How a nanobody sits on a GrpB family protein, and what its side chains do there

The target here is a GrpB family protein from the Terrabacteria group, possibly just one domain of it. The binder is a nanobody of 120 residues. Nobody has made or tested any of these proteins: the structures and the binding effects are all computed predictions.

Target sequence: MPEFRPSDEGLDRAREILERERRRLAGVVDGELALTGASSLPGALTGGDVDLHLRVDASAYETTVSALRTLYDVVRPEIWTTTLATFGVEGEDVGIAVTPIGSEHERRFTGAWRRLASKPDLLEQYNHMKRMHQGGDEASSLAAKRSFFDRLYQR
Starting nanobody: QVQLQESGGGLVQAGGSLRLSCAASGSILGFFKMGWYRQAPGKQRELLASISRGGRTNYADSVKDRFTISRDNAKNTVYLQINSLKPEDTAVYYCNSGDSRFPGLAEDYWGQGTQVTVSS

The predicted pose of the binder on its target:
């Protein structure tokens, strides 16, 4: 049964992973790599996964994606667009999303977590949603999470 | 489009074992988590086991001593070994893959299910 835990408990590990991947990408791509998702927010419930977000200049996006294909596993290629690519670190529960700066995907991803970081009431609503689906059907948990973020973006 | 197909179900006597397989149309490396569920007649679907790309597993308390989830990346397949079967394990077994890494991109995929019937 999946167990959600406060991100504070794994924050040191998430930061170590971030720095490791920054070193791996140094000299290969020009961009900003940062923690994203629940692992990026103290107090947010997470399943222990680490999510990274690489923001690059739009002119470098295609070259960056090509470079990352040689370093990482391709993940969810069916959702990729000209402004979104997703990867996984081999054998680890670490994901990397690549977006061009100024794109809708970049704003959507950074905006959602920035709002949660700045508004404790929203973070509590997020954690409440996660607790209500803890131990339940994975499909219901994913649907609730999608609905929560869709409502954030419609405002 | 992602497709998942279960196999390995059937009729088995109590105390027996089966190995269920879930074959993915694409690489299972393209998913962060795979899971097995079951649904018995008249009951809600329940999560039995999950396995992440990093190999982290989780089990429902009701099955953790008897069921084992594993993955074979080379064969694009996730397995559920189900041992010491009881009549109450009779159900349709489903595999699932979900991904909620990024807001608004969460999707899940389900197989058609494979029937397991345990006779007393």
């Amino acid at each position: 049964m999946p167990e959600f835990r406060p991100s504070d408990e794994g924050l040191d590990r998430a930061r170590e992973i971030l720095e490791r991947e920054r070193r791996r990408l140094a000299g290969v791509v020009d961009g900003e790599l940062a923690l994203t998702g629940a692992s990026s927010l103290p107090g947010a419930l997470t399943g222990g996964d680490v999510d990274l977000h690489l923001r690059v200049d739009a002119s470098a996006y295609e070259t960056t994606v090509s470079a990352l294909r040689t370093l990482y596993d391709v993940v969810r290629p069916e959702i990729w667009t000209t402004t979104l690519a997703t990867f996984g670190v081999e054998g680890e529960d670490v994901g990397i999303a690549v977006t061009p700066i100024g794109s809708e995907h970049e704003r959507r991803f950074t905006g959602a977590w920035r709002r949660l970081a700045s508004k404790p009431d929203l973070l509590e609503q997020y954690n409440h949603m996660k607790r209500m689906h803890q131990g339940g059907d994975e499909a219901s948990s994913l649907a609730a999470k999608r609905s929560f973020f869709d409502r954030l973006y419609q405002r | 489009q992602v497709q998942l197909q279960e196999s390995g179900g059937g009729l088995v006597q109590a105390g027996g074992s089966l190995r269920l397989s879930c074959a993915a149309s694409g690489s299972i490396l393209g998913f962060f988590k795979m899971g097995w569920y079951r649904q018995a007649p008249g009951k809600q679907r329940e999560l039995l086991a999950s396995i992440s790309r990093g190999g982290r597993t989780n089990y429902a308390d009701s099955v953790k001593d008897r069921f084992t989830i594993s993955r074979d990346n080379a064969k694009n397949t996730v397995y559920l070994q189900i041992n010491s079967l009881k009549p109450e394990d009779t159900a349709v077994y489903y595999c699932n893959s979900g991904d909620s890494r990024f807001p608004g991109l969460a999707e899940d995929y389900w197989g058609q299910g494979t029937q397991v019937t345990v006779s007393s």

Numbering is sequential along each chain as shown, so it won't match the usual antibody schemes. In the starting design, all three CDRs touch the target. CDR1 and CDR2 lie over a strongly acidic region: the binder's R53 forms a salt bridge with the target's D73, R56 does so with D49 and D93, and K33 with E138. In CDR3, the binder's R101 pairs with D49 and D51, while F102, P103 and L105 pack around the target's F109. The binder's Y109 hydrogen-bonds to R76 and E78. This start is the first baseline, and each design below is compared with the best one so far.

The first design carries R53K and R56Y, both in CDR2. R53 packs on D73, G88 and E92 of the target, pairs with D73, and hydrogen-bonds to the backbone of V89 and E92. R56 reaches the backbone of G47 and forms salt bridges with D49 and D93. The pair is predicted to be severely damaging, so the baseline stays. The model finds no dependable placement for either new side chain. A likely reason is that lysine keeps the charge of R53 but has fewer hydrogen-bonding groups, while tyrosine brings no charge to meet the acids near R56.

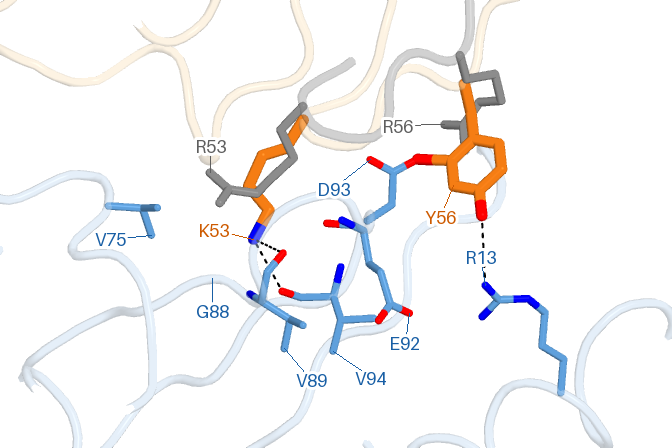
Close-up of R53K and R56Y, with the old side chains in gray, the new ones in orange and target residues including G88, V89, E92 and D93 in blue. The close-ups each come from a single predicted structure, whose polar contacts are dashed; the text goes by what most predictions agree on, which may be fewer bonds.

Next come K33R in CDR1 and D108N in CDR3. K33 pairs with the target's E138, and D108 makes only light contact with A139 and L142. This design scores above the baseline and replaces it. R33 now pairs with D49 instead of E138, while the side chain of N108 hydrogen-bonds to the backbone of A139 and packs on A139 and L142. The binder's Y37 also gains a hydrogen bond to the A139 backbone. Asparagine can make such a bond without adding negative charge near E138, which may help, but the two substitutions were not separated.

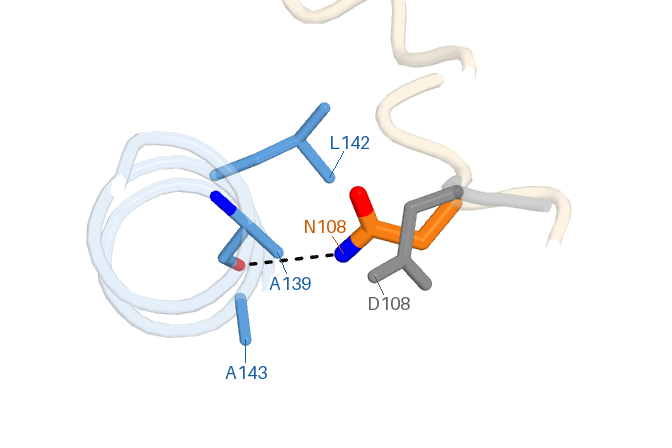
Close-up of D108N, with target residues A139, L142 and A143.

On this new baseline, N58F changes CDR2 and D99S changes CDR3. N58 packs on the target's M1; D99 packs on R76 and forms a salt bridge with it. The design scores far below the baseline, which is kept. F58 still packs on M1 and adds nothing else, while S99 only grazes R76 and L142. Serine has no charge to offer R76, so the lost salt bridge is a plausible part of the cause. R33 also loses its link to D49.

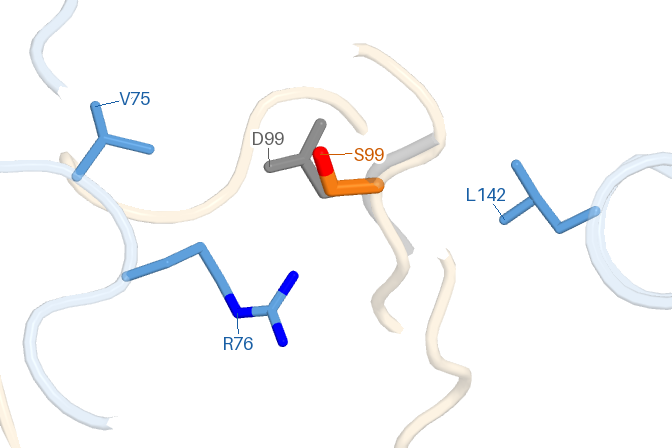
Close-up of D99S, with target residues V75, R76 and L142.

G98L and A106F both enlarge small CDR3 residues. G98 lightly touches L142, whereas A106 packs on L142 and R146 and makes a backbone hydrogen bond to R146. Together they are predicted to impair binding badly, and the baseline is unchanged. F106 keeps the backbone bond and packs on K145, R146 and F149, but L98 gains only slight contact with E138 and L142. Meanwhile Y37 loses its contacts with D137 and the E138 backbone. The added bulk may not fit without disturbing its surroundings.

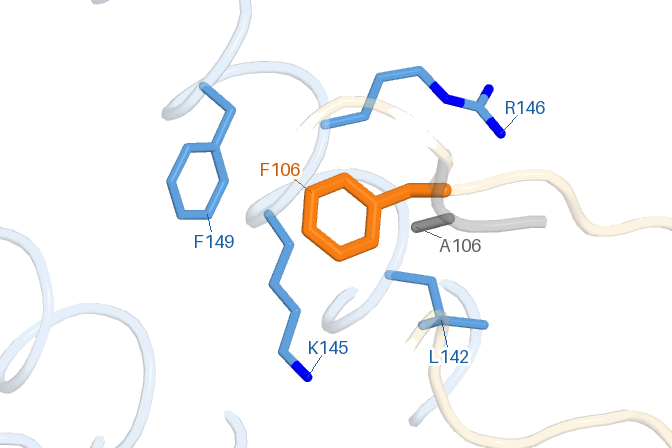
Close-up of A106F, with target residues L142, K145, R146 and F149.

The next design combines S50Y in CDR2 with G98V in CDR3. S50 makes slight contact with E138, and G98 again lightly touches L142. The design scores below the baseline, though not by the widest margins seen so far, and is not carried forward. Y50 now packs on M1 and P2, and V98 on E138. Around them, F31 picks up V75, G88 and G95, while F32 loses V75 and G88 and V2 loses E78. These exchanges don't clearly explain the drop.

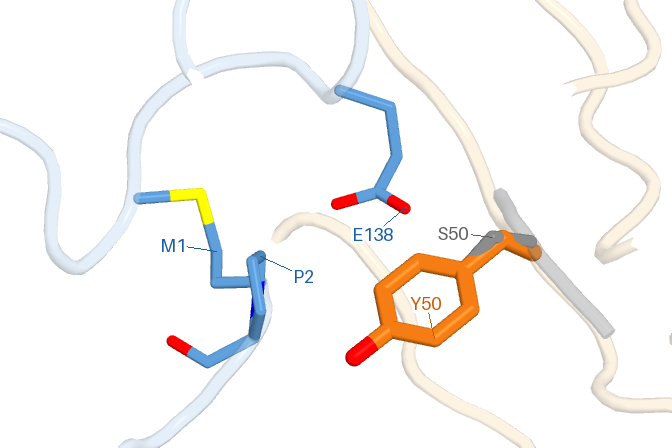
Close-up of S50Y, with target residues M1, P2 and E138.

L29W in CDR1 and N108W in CDR3 each bring in a large aromatic ring. L29 packs on D73; N108 is the residue that hydrogen-bonds to the A139 backbone and packs on A139 and L142. The pair is predicted to be highly damaging, and the baseline stands. Neither tryptophan settles into a reliable position in the model. Tryptophan is much bulkier than asparagine and lacks its amide group, so the A139 contact may be hard to replace.

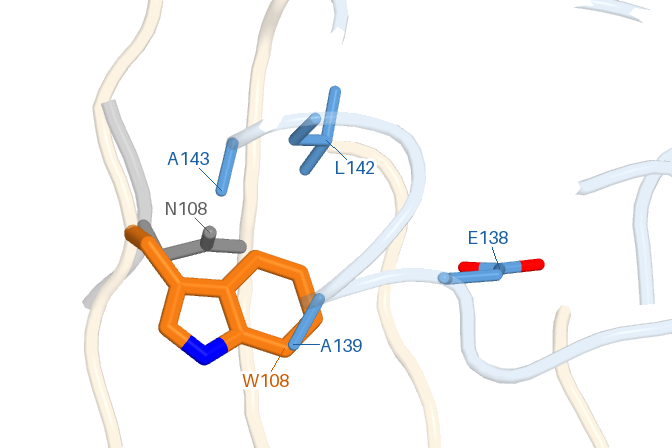
Close-up of N108W, with target residues E138, A139, L142 and A143.

Two polar CDR3 positions change together in R101Q and Y109R. R101 forms salt bridges with D49 and D51, packs on both and on V94, and hydrogen-bonds to the backbone of V50 and D93. Y109 hydrogen-bonds to E78. This design is predicted to impair binding severely, leaving the baseline in place. Neither new residue has a trustworthy modelled position. Glutamine is polar but uncharged, so it cannot pair with the two aspartates as arginine does.

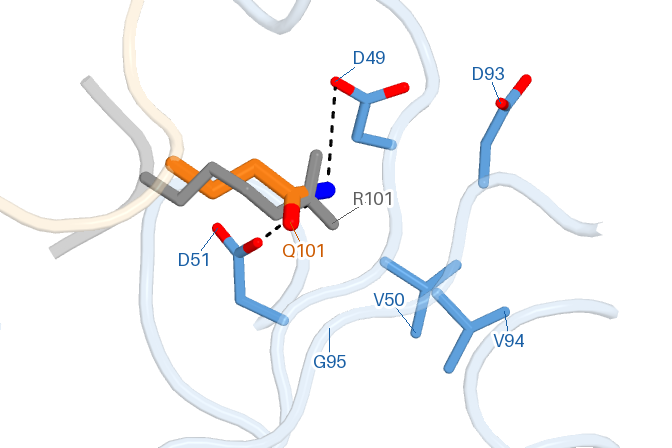
Close-up of R101Q, with target residues including D49, V50, D51, D93 and V94.

R56Y returns, this time alongside L105A in CDR3. R56 still holds the G47 backbone, D49 and D93. L105 packs on I79, L84 and F109, and its backbone hydrogen-bonds to R76. The outcome is again far below the baseline, which does not change. The whole pose shifts: Y56 finds no lasting contact, and A105 keeps only the backbone bond. Both the missing charge at 56 and the smaller greasy side chain at 105 could contribute.

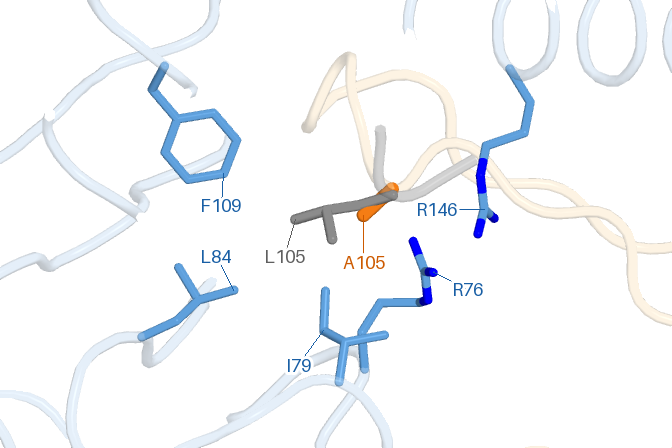
Close-up of L105A, with target residues R76, I79, L84, F109 and R146.

L29Y and R101E revisit two positions. L29 packs on D73, and R101 sits among D49, D51 and V94 with its salt bridges and backbone contacts. The combination is predicted to be strongly damaging and is dropped. Y29 has no stable contact, while E101 now hydrogen-bonds to Y126 and pairs with K130, elsewhere on the target. Glutamate would be repelled by the aspartates that R101 engages, which fits that move.

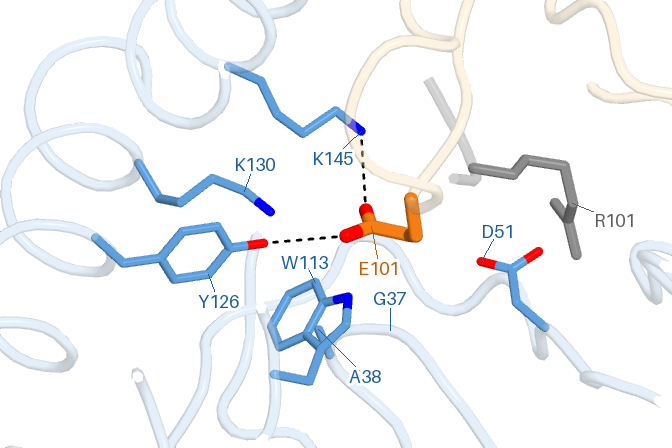
Close-up of R101E, with target residues including D51, W113, Y126, K130 and K145.

R33K reverses one earlier change, while G104F fills a small position in CDR3. R33 pairs with D49, and G104 barely meets F149 and Y153. Taken together, the changes are predicted to be tolerated: the score is about level with the baseline, which is retained. K33 makes only faint contact with E138, and R101 loses its salt bridge with D49, but F104 packs on H105, R108 and F109. The new aromatic contact may offset those losses, though the pairing cannot prove it.

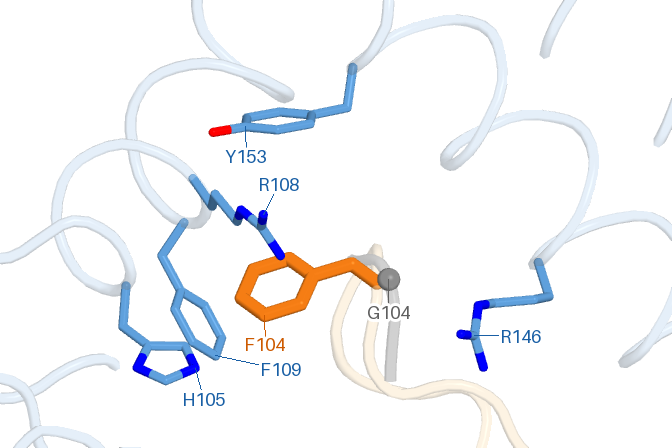
Close-up of G104F, with target residues H105, R108, F109, R146 and Y153.

R53A and A106G both trim a side chain. R53 packs on and pairs with D73, hydrogen-bonds to the V89 backbone, and makes a backbone bond to D93. A106 packs on L142 and R146 and makes its backbone bond to R146. Trimming both is predicted to be very damaging, so the baseline holds. The model is unsure where either residue goes. Alanine has neither the charge nor the hydrogen-bonding groups of arginine, a probable loss beside D73.

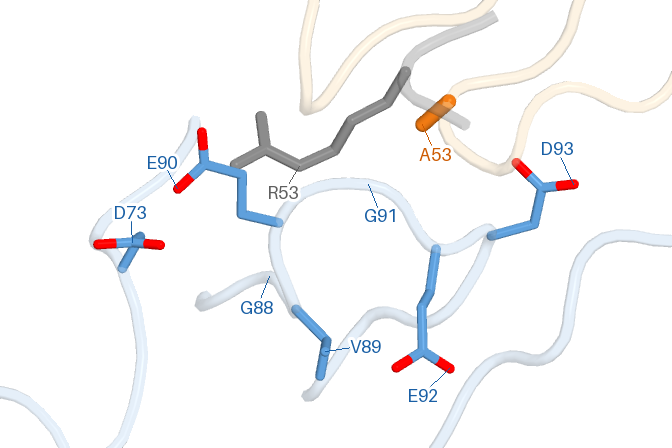
Close-up of R53A, with target residues including D73, G88, V89, E92 and D93.

L29K and G104W come next, in CDR1 and CDR3. L29 packs on D73, and G104 has its slight contact with F149 and Y153. This pair is predicted to improve binding and becomes the new baseline. K29 still packs on D73 and now forms a salt bridge with it, while W104 packs on R108, F109 and Y153. N58 also gains a hydrogen bond to E138, although R33 loses its pairing with D49. Opposite charge at 29 and a broad aromatic surface at 104 both suit their neighbours, but the share of each is unknown.

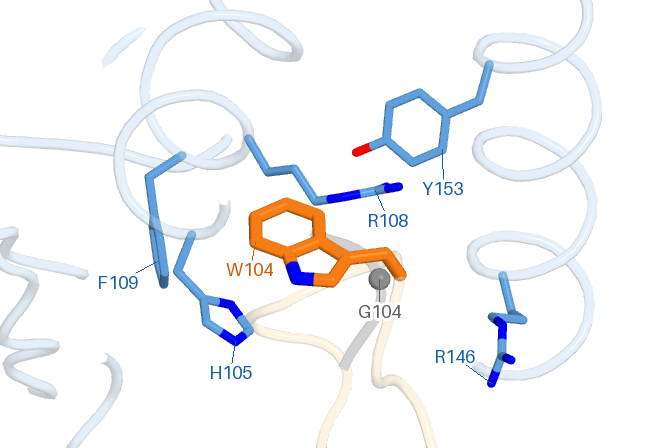
Close-up of G104W, with target residues H105, R108, F109, R146 and Y153.

F32Y in CDR1 is joined by S100L in CDR3. F32 packs on D93, V94 and G95. S100 packs on L142 and K145, and its backbone hydrogen-bonds to K145. The design scores below the baseline, so neither change is kept. Y32 moves to V75 and R76, and L100 keeps L142 and the backbone bond but loses its packing on K145. R53 also loses its contacts with E92. Tyrosine's added hydroxyl may suit the old F32 site less well, but the contacts leave the cause open.

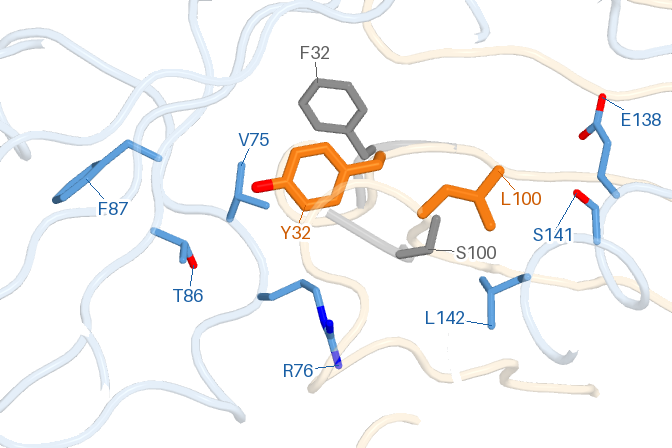
Close-up of F32Y and S100L, with target residues including V75, R76, E138 and L142.

S52G and R53H alter neighbouring CDR2 positions. S52 hydrogen-bonds to D93, and R53 has its full set: the D73 salt bridge, packing on D73, G88 and E92, and bonds to the V89 and E92 backbone. The pair is predicted to impair binding by a large margin, and the baseline remains. G52 only brushes D93. H53 keeps a hydrogen bond to D73 but loses the salt bridge and the V89 and E92 contacts. Histidine is shorter than arginine and often uncharged, which may explain part of the loss.

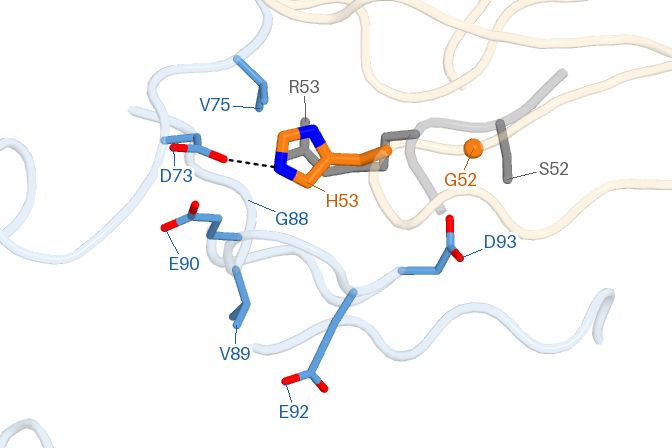
Close-up of R53H and S52G, with target residues including D73, G88, V89, E92 and D93.

G30P in CDR1 is paired with Y109L in CDR3. G30 shares a backbone-to-backbone hydrogen bond with R76, and Y109 hydrogen-bonds to R76 and E78. The design scores far below the baseline and is set aside. P30 only skims V75, and L109 has no lasting contact. K29 also loses its salt bridge with D73. Leucine cannot hydrogen-bond through its side chain, and proline restricts the backbone, so both changes could weaken the hold on R76.

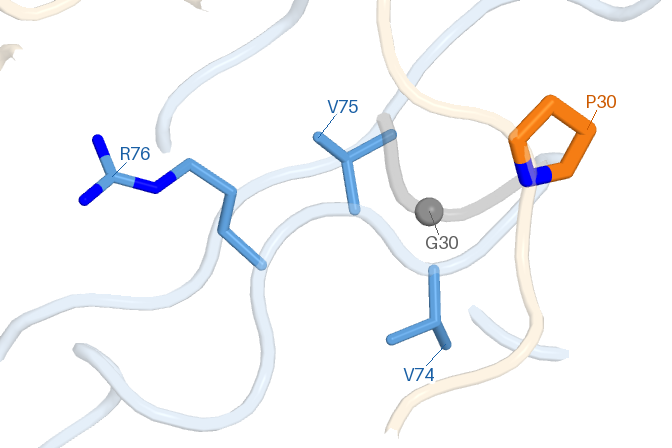
Close-up of G30P, with target residues V74, V75 and R76.

The best design overall is therefore the one carrying K33R, D108N, L29K and G104W. It is predicted to improve on the starting nanobody by a large margin, and its modelled interface is confident.

Final nanobody: QVQLQESGGGLVQAGGSLRLSCAASGSIKGFFRMGWYRQAPGKQRELLASISRGGRTNYADSVKDRFTISRDNAKNTVYLQINSLKPEDTAVYYCNSGDSRFPWLAENYWGQGTQVTVSS

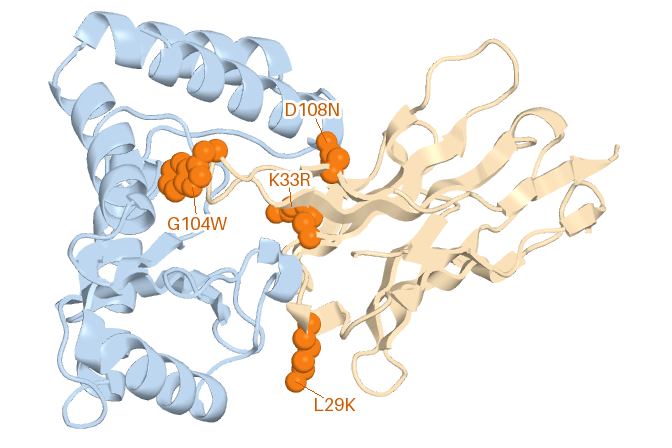
The whole final complex, with the target in pale blue, the binder in pale orange and the side chains that differ from the start as orange spheres.

The predictions favor a binder that brings positive charge to this target's acidic loops and strands. Arginine at 53 is the best supported: lysine, alanine and histidine all fare far worse there, though always with a second change. R56, facing D49 and D93, and R101, facing D49 and D51, follow the same pattern. At 29, lysine appears in an improved design, while tryptophan and tyrosine appear in poor ones. At 33, arginine and lysine are both plausible.

CDR3 also needs shape and polarity. A large aromatic at 104 is favored near R108 and F109, with tryptophan in an improved design and phenylalanine in a neutral one. L105 appears to need its greasy bulk, and A106 seems best left small but not reduced to glycine. N108 suits the A139 backbone, D99 answers R76, and Y109 offers hydrogen bonds to R76 and E78. What to avoid is negative or neutral replacements for the key arginines, bulk at 98, 106 or 108, and proline at 30. Since every design changed two residues, these remain leanings about single positions, not proof.